Engineering a nanobody against endoribonuclease YbeY

The target is endoribonuclease YbeY from the Patescibacteria group, or possibly one domain of it. The site is a largely hydrophobic stretch of β-strands flanked by helices, and the binder is a 118-residue nanobody.

Target sequence: MNSLWEKLKNRVLGRKYDLSLFFLPEKEMRRLNSTYRKKDYPANVLSFPLSKTAGEILINSFYKRKVKASTYLFIHSLLHLKGLGHGKRMSETETRMLRAIYPERYEAIMKEFFVSE

Starting binder: ELQLVESGGGLVQAGGSLTVSCAASGFTFSTSAMGWSRQAPGKERELVAYITIVGVTYYEDTVKGRFTISRDNAKNTLYLQMNSLKPEDTAMYYCARYKFLGNTADYWGQGTQVTVSG

In silico complex, binder last:
Amino acid sequence: MNSLWEKLKNRVLGRKYDLSLFFLPEKEMRRLNSTYRKKDYPANVLSFPLSKTAGEILINSFYKRKVKASTYLFIHSLLHLKGLGHGKRMSETETRMLRAIYPERYEAIMKEFFVSE
Amino acid sequence: ELQLVESGGGLVQAGGSLTVSCAASGFTFSTSAMGWSRQAPGKERELVAYITIVGVTYYEDTVKGRFTISRDNAKNTLYLQMNSLKPEDTAMYYCARYKFLGNTADYWGQGTQVTVSG
């Protein structure tokens, strides 16, 4: 898992991008989602671009041991930090990257997160 | 060139307070997540607290409510304020810098000893 995520990060953001990543409890993810997005539910993931070359990803620790789901959340966050917004280009890029890793499971994984971003 | 230099450790009575500090140099402090770990004699090093780039803090359960991590990006300094100290808090306290990937520290200082008696 560690080497896969490092390869994905380097591929999307470049080797010199200074990325920070933490898993946080649901209570903290709810507090941050309320503070920064004005939503009263725990976020699955939050992405913070700090500069062109630095950013932070915070993932709900509910997904810490759910490798396939957390890998999707990580890819999604990398693309947001790259500057992609919601839309066709992001959806196609997510699908391509996830299918390369999980050719049989990628559709099911993505449907789990279809409702909300 | 990368350095993390801890200071402020010492002997304190149970129930007392102590602040330890970490002076950082040789990297961009303001865009690095930082934390404290500790190692008691005969035990494995354990996470105490970390503070992320955006200022989110996390505490190990046994110190939550008693310890406060903070940072001063202008001084390149990390702090740990320890209150209501207990003998089980006795340990070498290490400043740590975190890289991406699973809350894993990639550099530690030499440590500062905190000894809680009584």

Numbering runs sequentially along each chain and follows no antibody scheme. At the outset, the binder's CDR2 loop lies against target Phe22, Phe48 and Glu56, CDR1 reaches target Asp18, and CDR3 extends from the strands to the N-terminal helix. All structures and effects on binding are computed predictions, not measurements. Each candidate is made from, and compared with, the baseline, meaning the best design so far.

1. The pair p.Tyr98Val and p.Asn103Tyr, set against the starting baseline, gives weaker predicted binding. Both original CDR3 residues rest against target Phe22, and binder Asn103 also hydrogen-bonds to the backbone of target Phe23. The candidate cannot be placed reliably on the target, so its contacts are unknown, and neither substitution can be blamed alone.

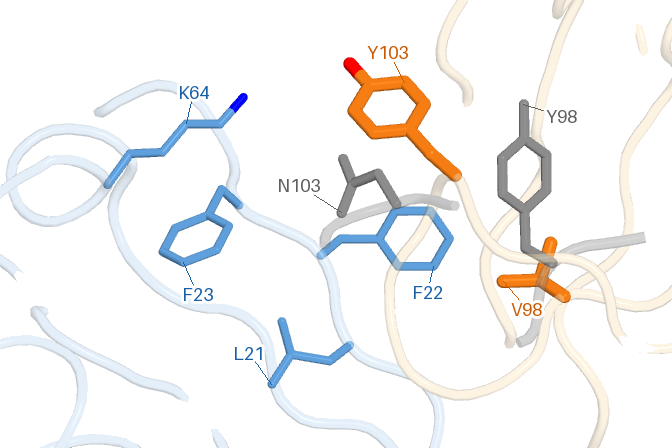
The p.Tyr98Val and p.Asn103Tyr substitutions, with old side chains gray, new ones orange, and target Leu21, Phe22, Phe23 and Lys64 blue. Only one of the repeated predictions is pictured each time, with dashes for its possible hydrogen bonds; the discussion ignores those that don't recur across predictions.

2. With p.Ile53Ala in place, the binder is predicted to hold the target more tightly. This CDR2 residue gives up packing against target Ser20, Leu50 and Glu56 but keeps its backbone hydrogen bond to Glu56, while binder Thr31 gains contact with target Leu50. The smaller side chain may let the loops settle more comfortably. This candidate becomes the baseline.

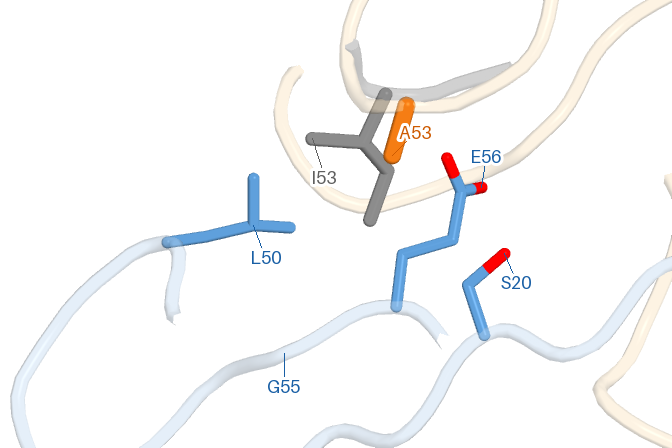
The p.Ile53Ala substitution beside target Ser20, Leu50, Gly55 and Glu56.

3. The computed verdict on p.Gly102Ile is reduced binding. Glycine at this CDR3 position only grazes the target, whereas isoleucine presses on target Phe22. Binder Asn103 loses its packing on that ring and its hydrogen bond to target Phe23, and binder Thr31 loses its bond to target Asp18. The added bulk seems to displace more useful contacts.

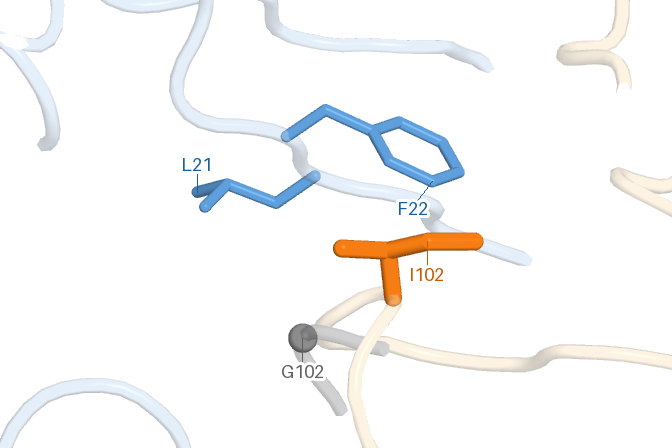
The p.Gly102Ile substitution near target Leu21 and Phe22, with the old binder superimposed on the new pose.

4. Under p.Val54Arg with p.Tyr58Val, interaction with the target is expected to be disfavoured. In CDR2, position 54 keeps its contact with target Phe48 and its backbone hydrogen bond, but trades packing on target Glu56 for Tyr36. Binder Tyr58 has no stable partner, and valine merely brushes target Leu24 and Glu28. This candidate alone cannot separate the two effects.

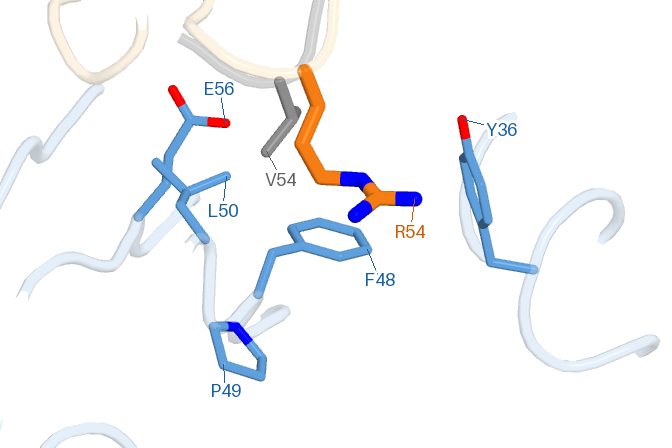
The p.Val54Arg substitution among target Tyr36, Phe48, Leu50 and Glu56.

5. Combining p.Phe100Asn and p.Gly102Leu makes predicted binding weaker. Binder Phe100 nestles among target Glu6, Leu19, Ser20, Leu21 and Phe74, whereas the small, polar asparagine scarcely reaches those leucines. Binder Leu102 only skims target Lys64. Loss of the ring is a likely cause, although it is not tested separately.

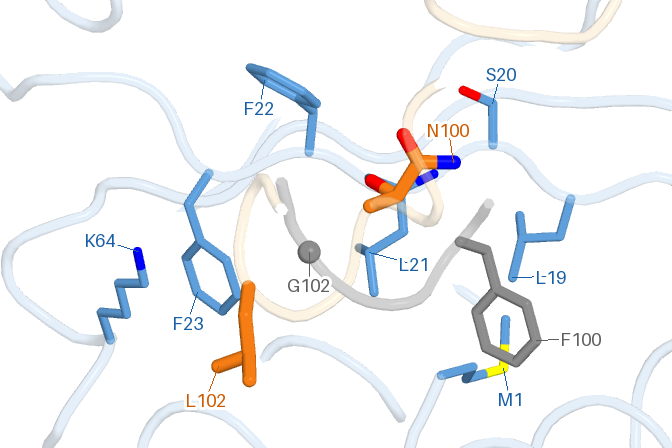
The p.Phe100Asn and p.Gly102Leu substitutions near target Leu19, Ser20, Leu21 and Lys64.

6. Modelled binding by the p.Tyr50Asp and p.Gly102Glu candidate trails that of the baseline. Binder Tyr50, in CDR2, spans target Phe22 and Leu24, but aspartate reaches only Phe22. Binder Glu102 gains a hydrogen bond to target Asn2, and binder Thr52 meets target Leu58. These gains may not repay the cost of putting charge against a hydrophobic surface.

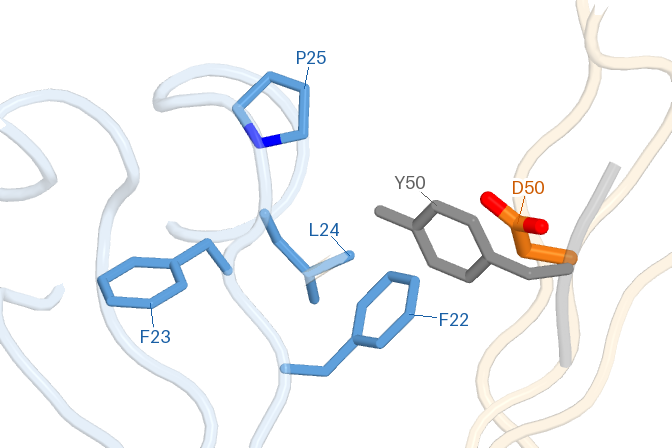
The p.Tyr50Asp substitution beside target Phe22, Phe23, Leu24 and Pro25.

7. Against the baseline, p.Val56Trp is predicted to bind more weakly. The CDR2 valine touches target Leu24 and Leu32; tryptophan keeps Leu32 but exchanges Leu24 for Tyr36. A compact side chain apparently suits these leucines better than a broad ring does.

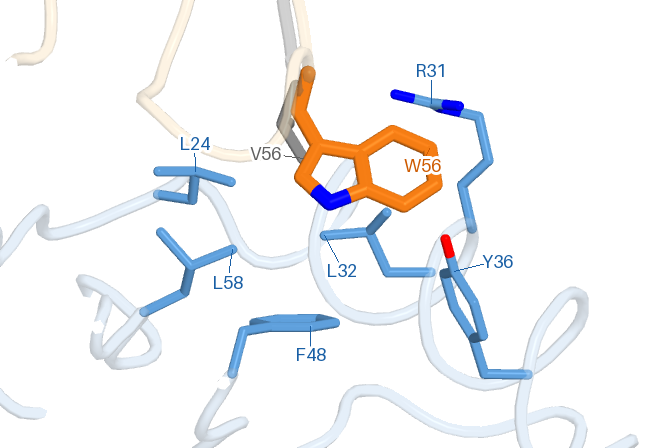
The p.Val56Trp substitution among target Leu24, Arg31, Leu32 and Tyr36.

8. Once p.Val54Trp is introduced, the binder is expected to bind about as before. Tryptophan retains packing on target Phe48 and the backbone hydrogen bond to Glu56, while its other packing moves from Glu56 to Leu50. Binder Phe100 loses target Glu6. Hydrophobic bulk seems tolerated here without benefit, and the baseline keeps valine.

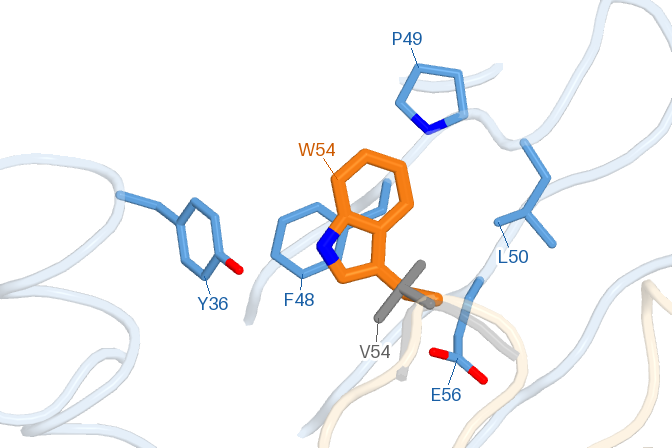
The p.Val54Trp substitution among target Tyr36, Phe48, Leu50 and Glu56.

9. The verdict on p.Thr31Val is essentially unchanged predicted binding. Replacing this CDR1 hydroxyl with a methyl group turns the hydrogen bond to target Asp18 into simple packing, and preserves contact with target Leu50 and Ala54. Shape may therefore matter more than that bond. Threonine stays.

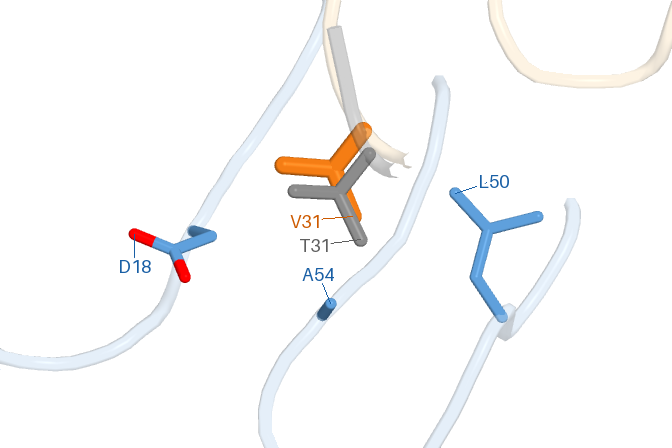
The p.Thr31Val substitution beside target Asp18, Leu50 and Ala54.

10. Under p.Tyr98Lys, the modelled interaction is strongly disfavoured. Lysine still lies against target Phe22, but the binder shifts: its Thr31 loses the bond to target Asp18, its Tyr50 leaves target Leu24, and its Asn103 leaves target Phe22. The tyrosine ring may fix an orientation that a flexible, charged chain cannot hold.

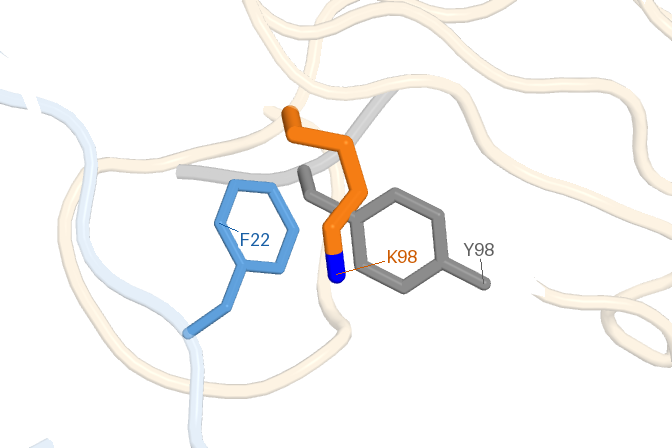
The p.Tyr98Lys substitution beside target Phe22.

11. On its own, p.Val54Arg makes predicted binding much weaker. Arginine lies along target Phe48 and Leu50, but valine's packing and backbone hydrogen bond with target Glu56 are gone. Since tryptophan is tolerated, charge in these hydrophobic surroundings is a likelier problem than size.

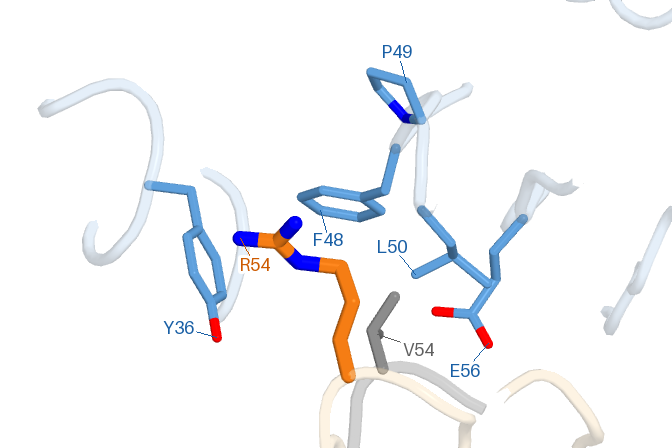
The p.Val54Arg substitution with target Tyr36, Phe48, Pro49, Leu50 and Glu56.

12. Computed binding by the p.Tyr50Leu and p.Gly102Ile candidate falls short of the baseline's. Binder Leu50 keeps target Phe22 but loses Leu24, as aspartate does, and binder Ile102 hardly reaches target Leu21. Tyrosine's reach may matter, but p.Gly102Ile is unfavourable alone, so the cost at position 50 is uncertain.

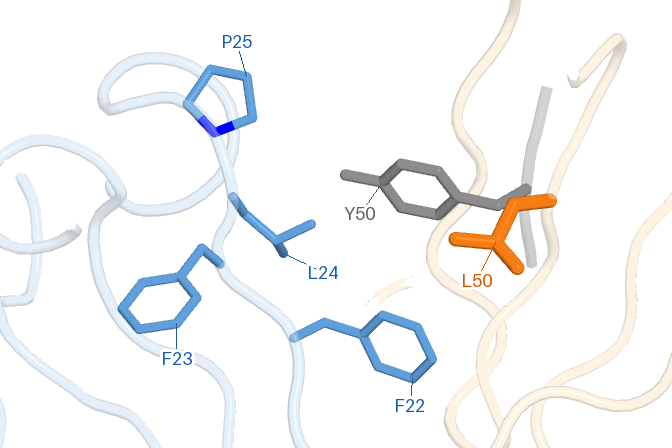
The p.Tyr50Leu substitution beside target Phe22, Phe23, Leu24 and Pro25.

13. Compared with the baseline, p.Tyr98Phe with p.Asn103Phe gives weaker predicted binding. Binder position 98 loses its steady contact with target Phe22. Binder Phe103 touches that ring but lacks asparagine's packing and hydrogen bond with target Phe23, and binder Tyr50 loses target Leu24. The deleted polar groups may help seat CDR3, though their shares are unresolved.

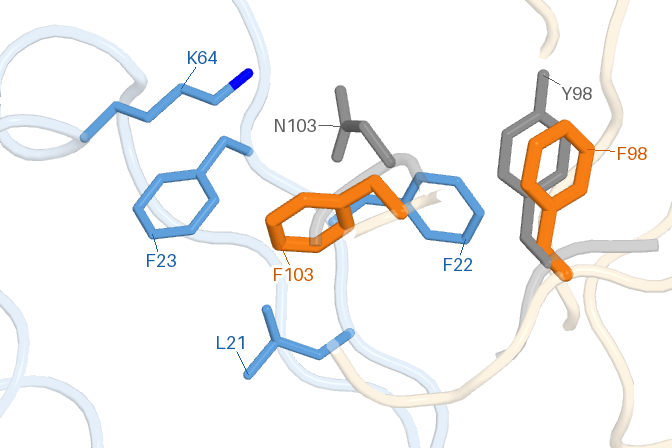
The p.Tyr98Phe and p.Asn103Phe substitutions near target Leu21, Phe22, Phe23 and Lys64.

14. Once p.Val54Arg and p.Thr104Ser are introduced, the binder is predicted to bind far more loosely. Neither residue at CDR3 position 104 engages the target consistently. Binder Arg54 meets target Tyr36 and Phe48 and here retains the backbone hydrogen bond to Glu56, so loss of that bond cannot explain every arginine result.

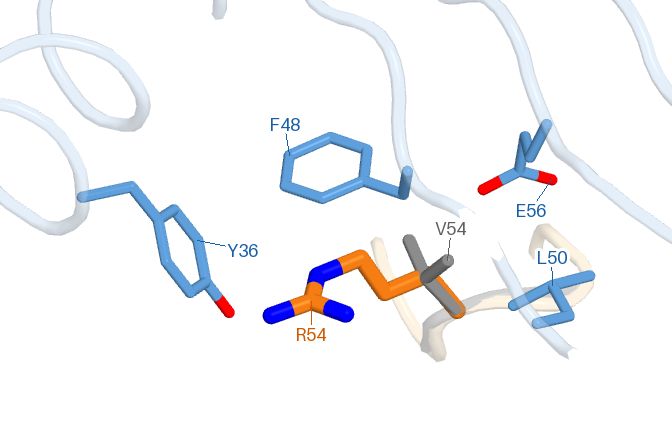
The p.Val54Arg substitution near target Tyr36, Phe48, Leu50 and Glu56.

15. The computed verdict on p.Tyr58Ile with p.Lys99Gly is improved binding. In CDR2, isoleucine rests against target Glu28, where tyrosine has no lasting contact. In CDR3, lysine grazes target Leu21, and glycine grazes Ser20 and Leu21. New packing, greater loop freedom or removal of a charge could each contribute. Both substitutions join p.Ile53Ala in the baseline.

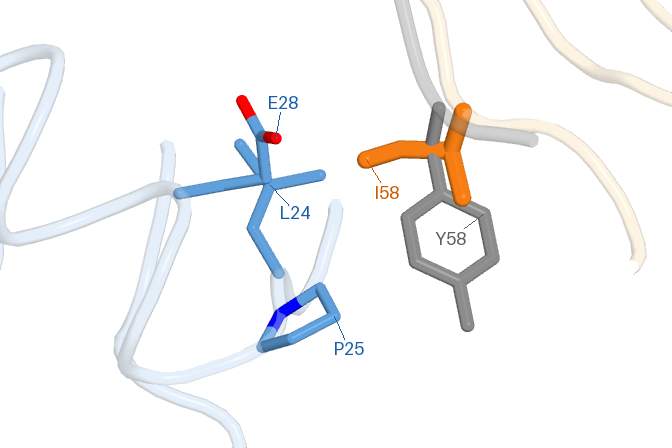
The p.Tyr58Ile substitution beside target Leu24, Pro25 and Glu28.

16. Under p.Asn103Gly, interaction is expected to be strongly disfavoured. Asparagine lies against target Phe22 and Phe23 and hydrogen-bonds to the latter's backbone; glycine leaves only a faint contact with Phe22. A new main-chain hydrogen bond between binder Phe100 and target Leu21 does not compensate, suggesting that the asparagine is an anchor.

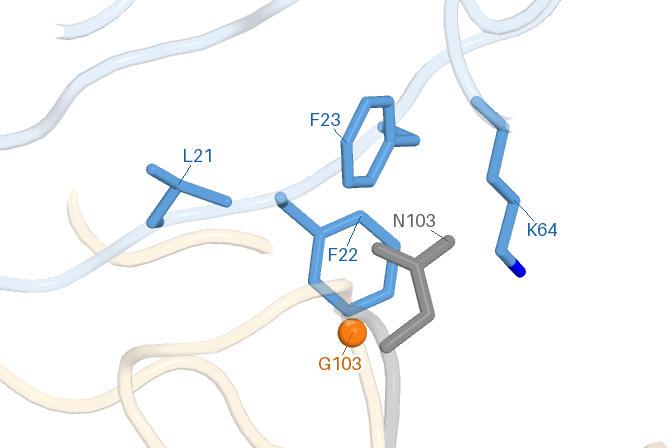
The p.Asn103Gly substitution near target Leu21, Phe22, Phe23 and Lys64.

17. Pairing p.Asn103Gly with p.Ala105Gly makes predicted binding much weaker. Binder position 103 loses its hold on target Phe22 and Phe23, while position 105, also in CDR3, has no stable contact before or after. Loss of the asparagine, already costly alone, is probably explanation enough.

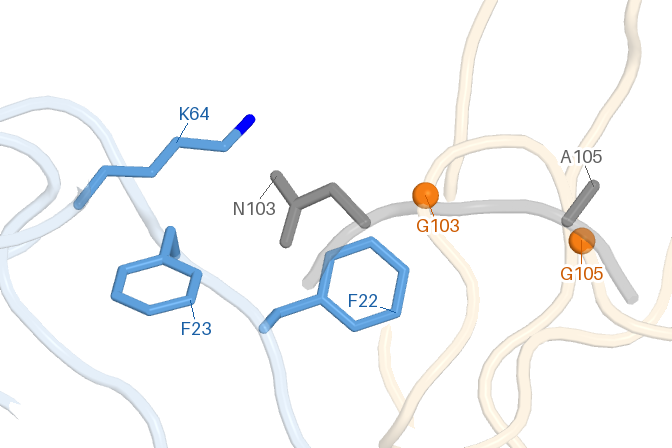
The p.Asn103Gly and p.Ala105Gly substitutions near target Phe22, Phe23 and Lys64.

The best design is candidate 15, carrying p.Ile53Ala, p.Tyr58Ile and p.Lys99Gly. Its predicted binding is far better than that of the starting binder, and its interface is modelled with moderate confidence.

Final binder: ELQLVESGGGLVQAGGSLTVSCAASGFTFSTSAMGWSRQAPGKERELVAYITAVGVTIYEDTVKGRFTISRDNAKNTLYLQMNSLKPEDTAMYYCARYGFLGNTADYWGQGTQVTVSG

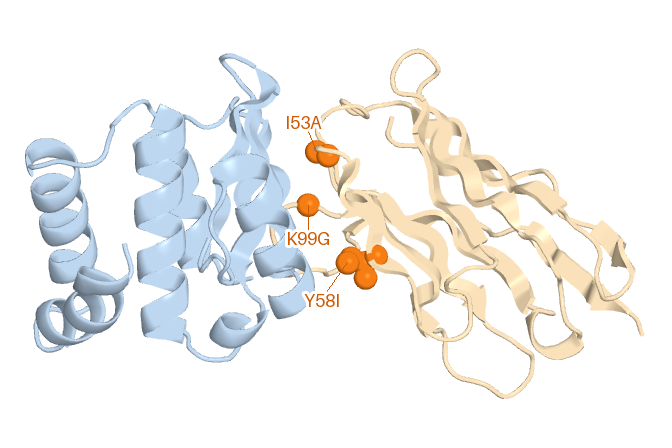
The final complex, with the target pale blue, the binder pale orange, and side chains that differ from the start as orange spheres.

The predictions favour a binder that surrounds target Phe22 with a small Ala33, the aromatic Tyr50 and Tyr98, and Asn103, whose amide also bonds to the backbone of target Phe23. The evidence is most direct for binder Tyr98 and Asn103. Binder Phe100 supplies a ring between the target's strands and helices, although it, like Tyr50, is varied only in pairs.

Around target Glu56, the favoured CDR2 offers hydrogen bonds from Thr52 and the backbone at positions 53 and 54. It has a small side chain at 53, an uncharged hydrophobic one at 54 against target Phe48, and a compact one at 56 against target Leu32. Binder Ile58 and Gly99 are favoured together, and position 31 accepts threonine or valine. The predictions discourage arginine at binder position 54, lysine at 98, tryptophan at 56, bulk at 102 and removal of the asparagine at 103.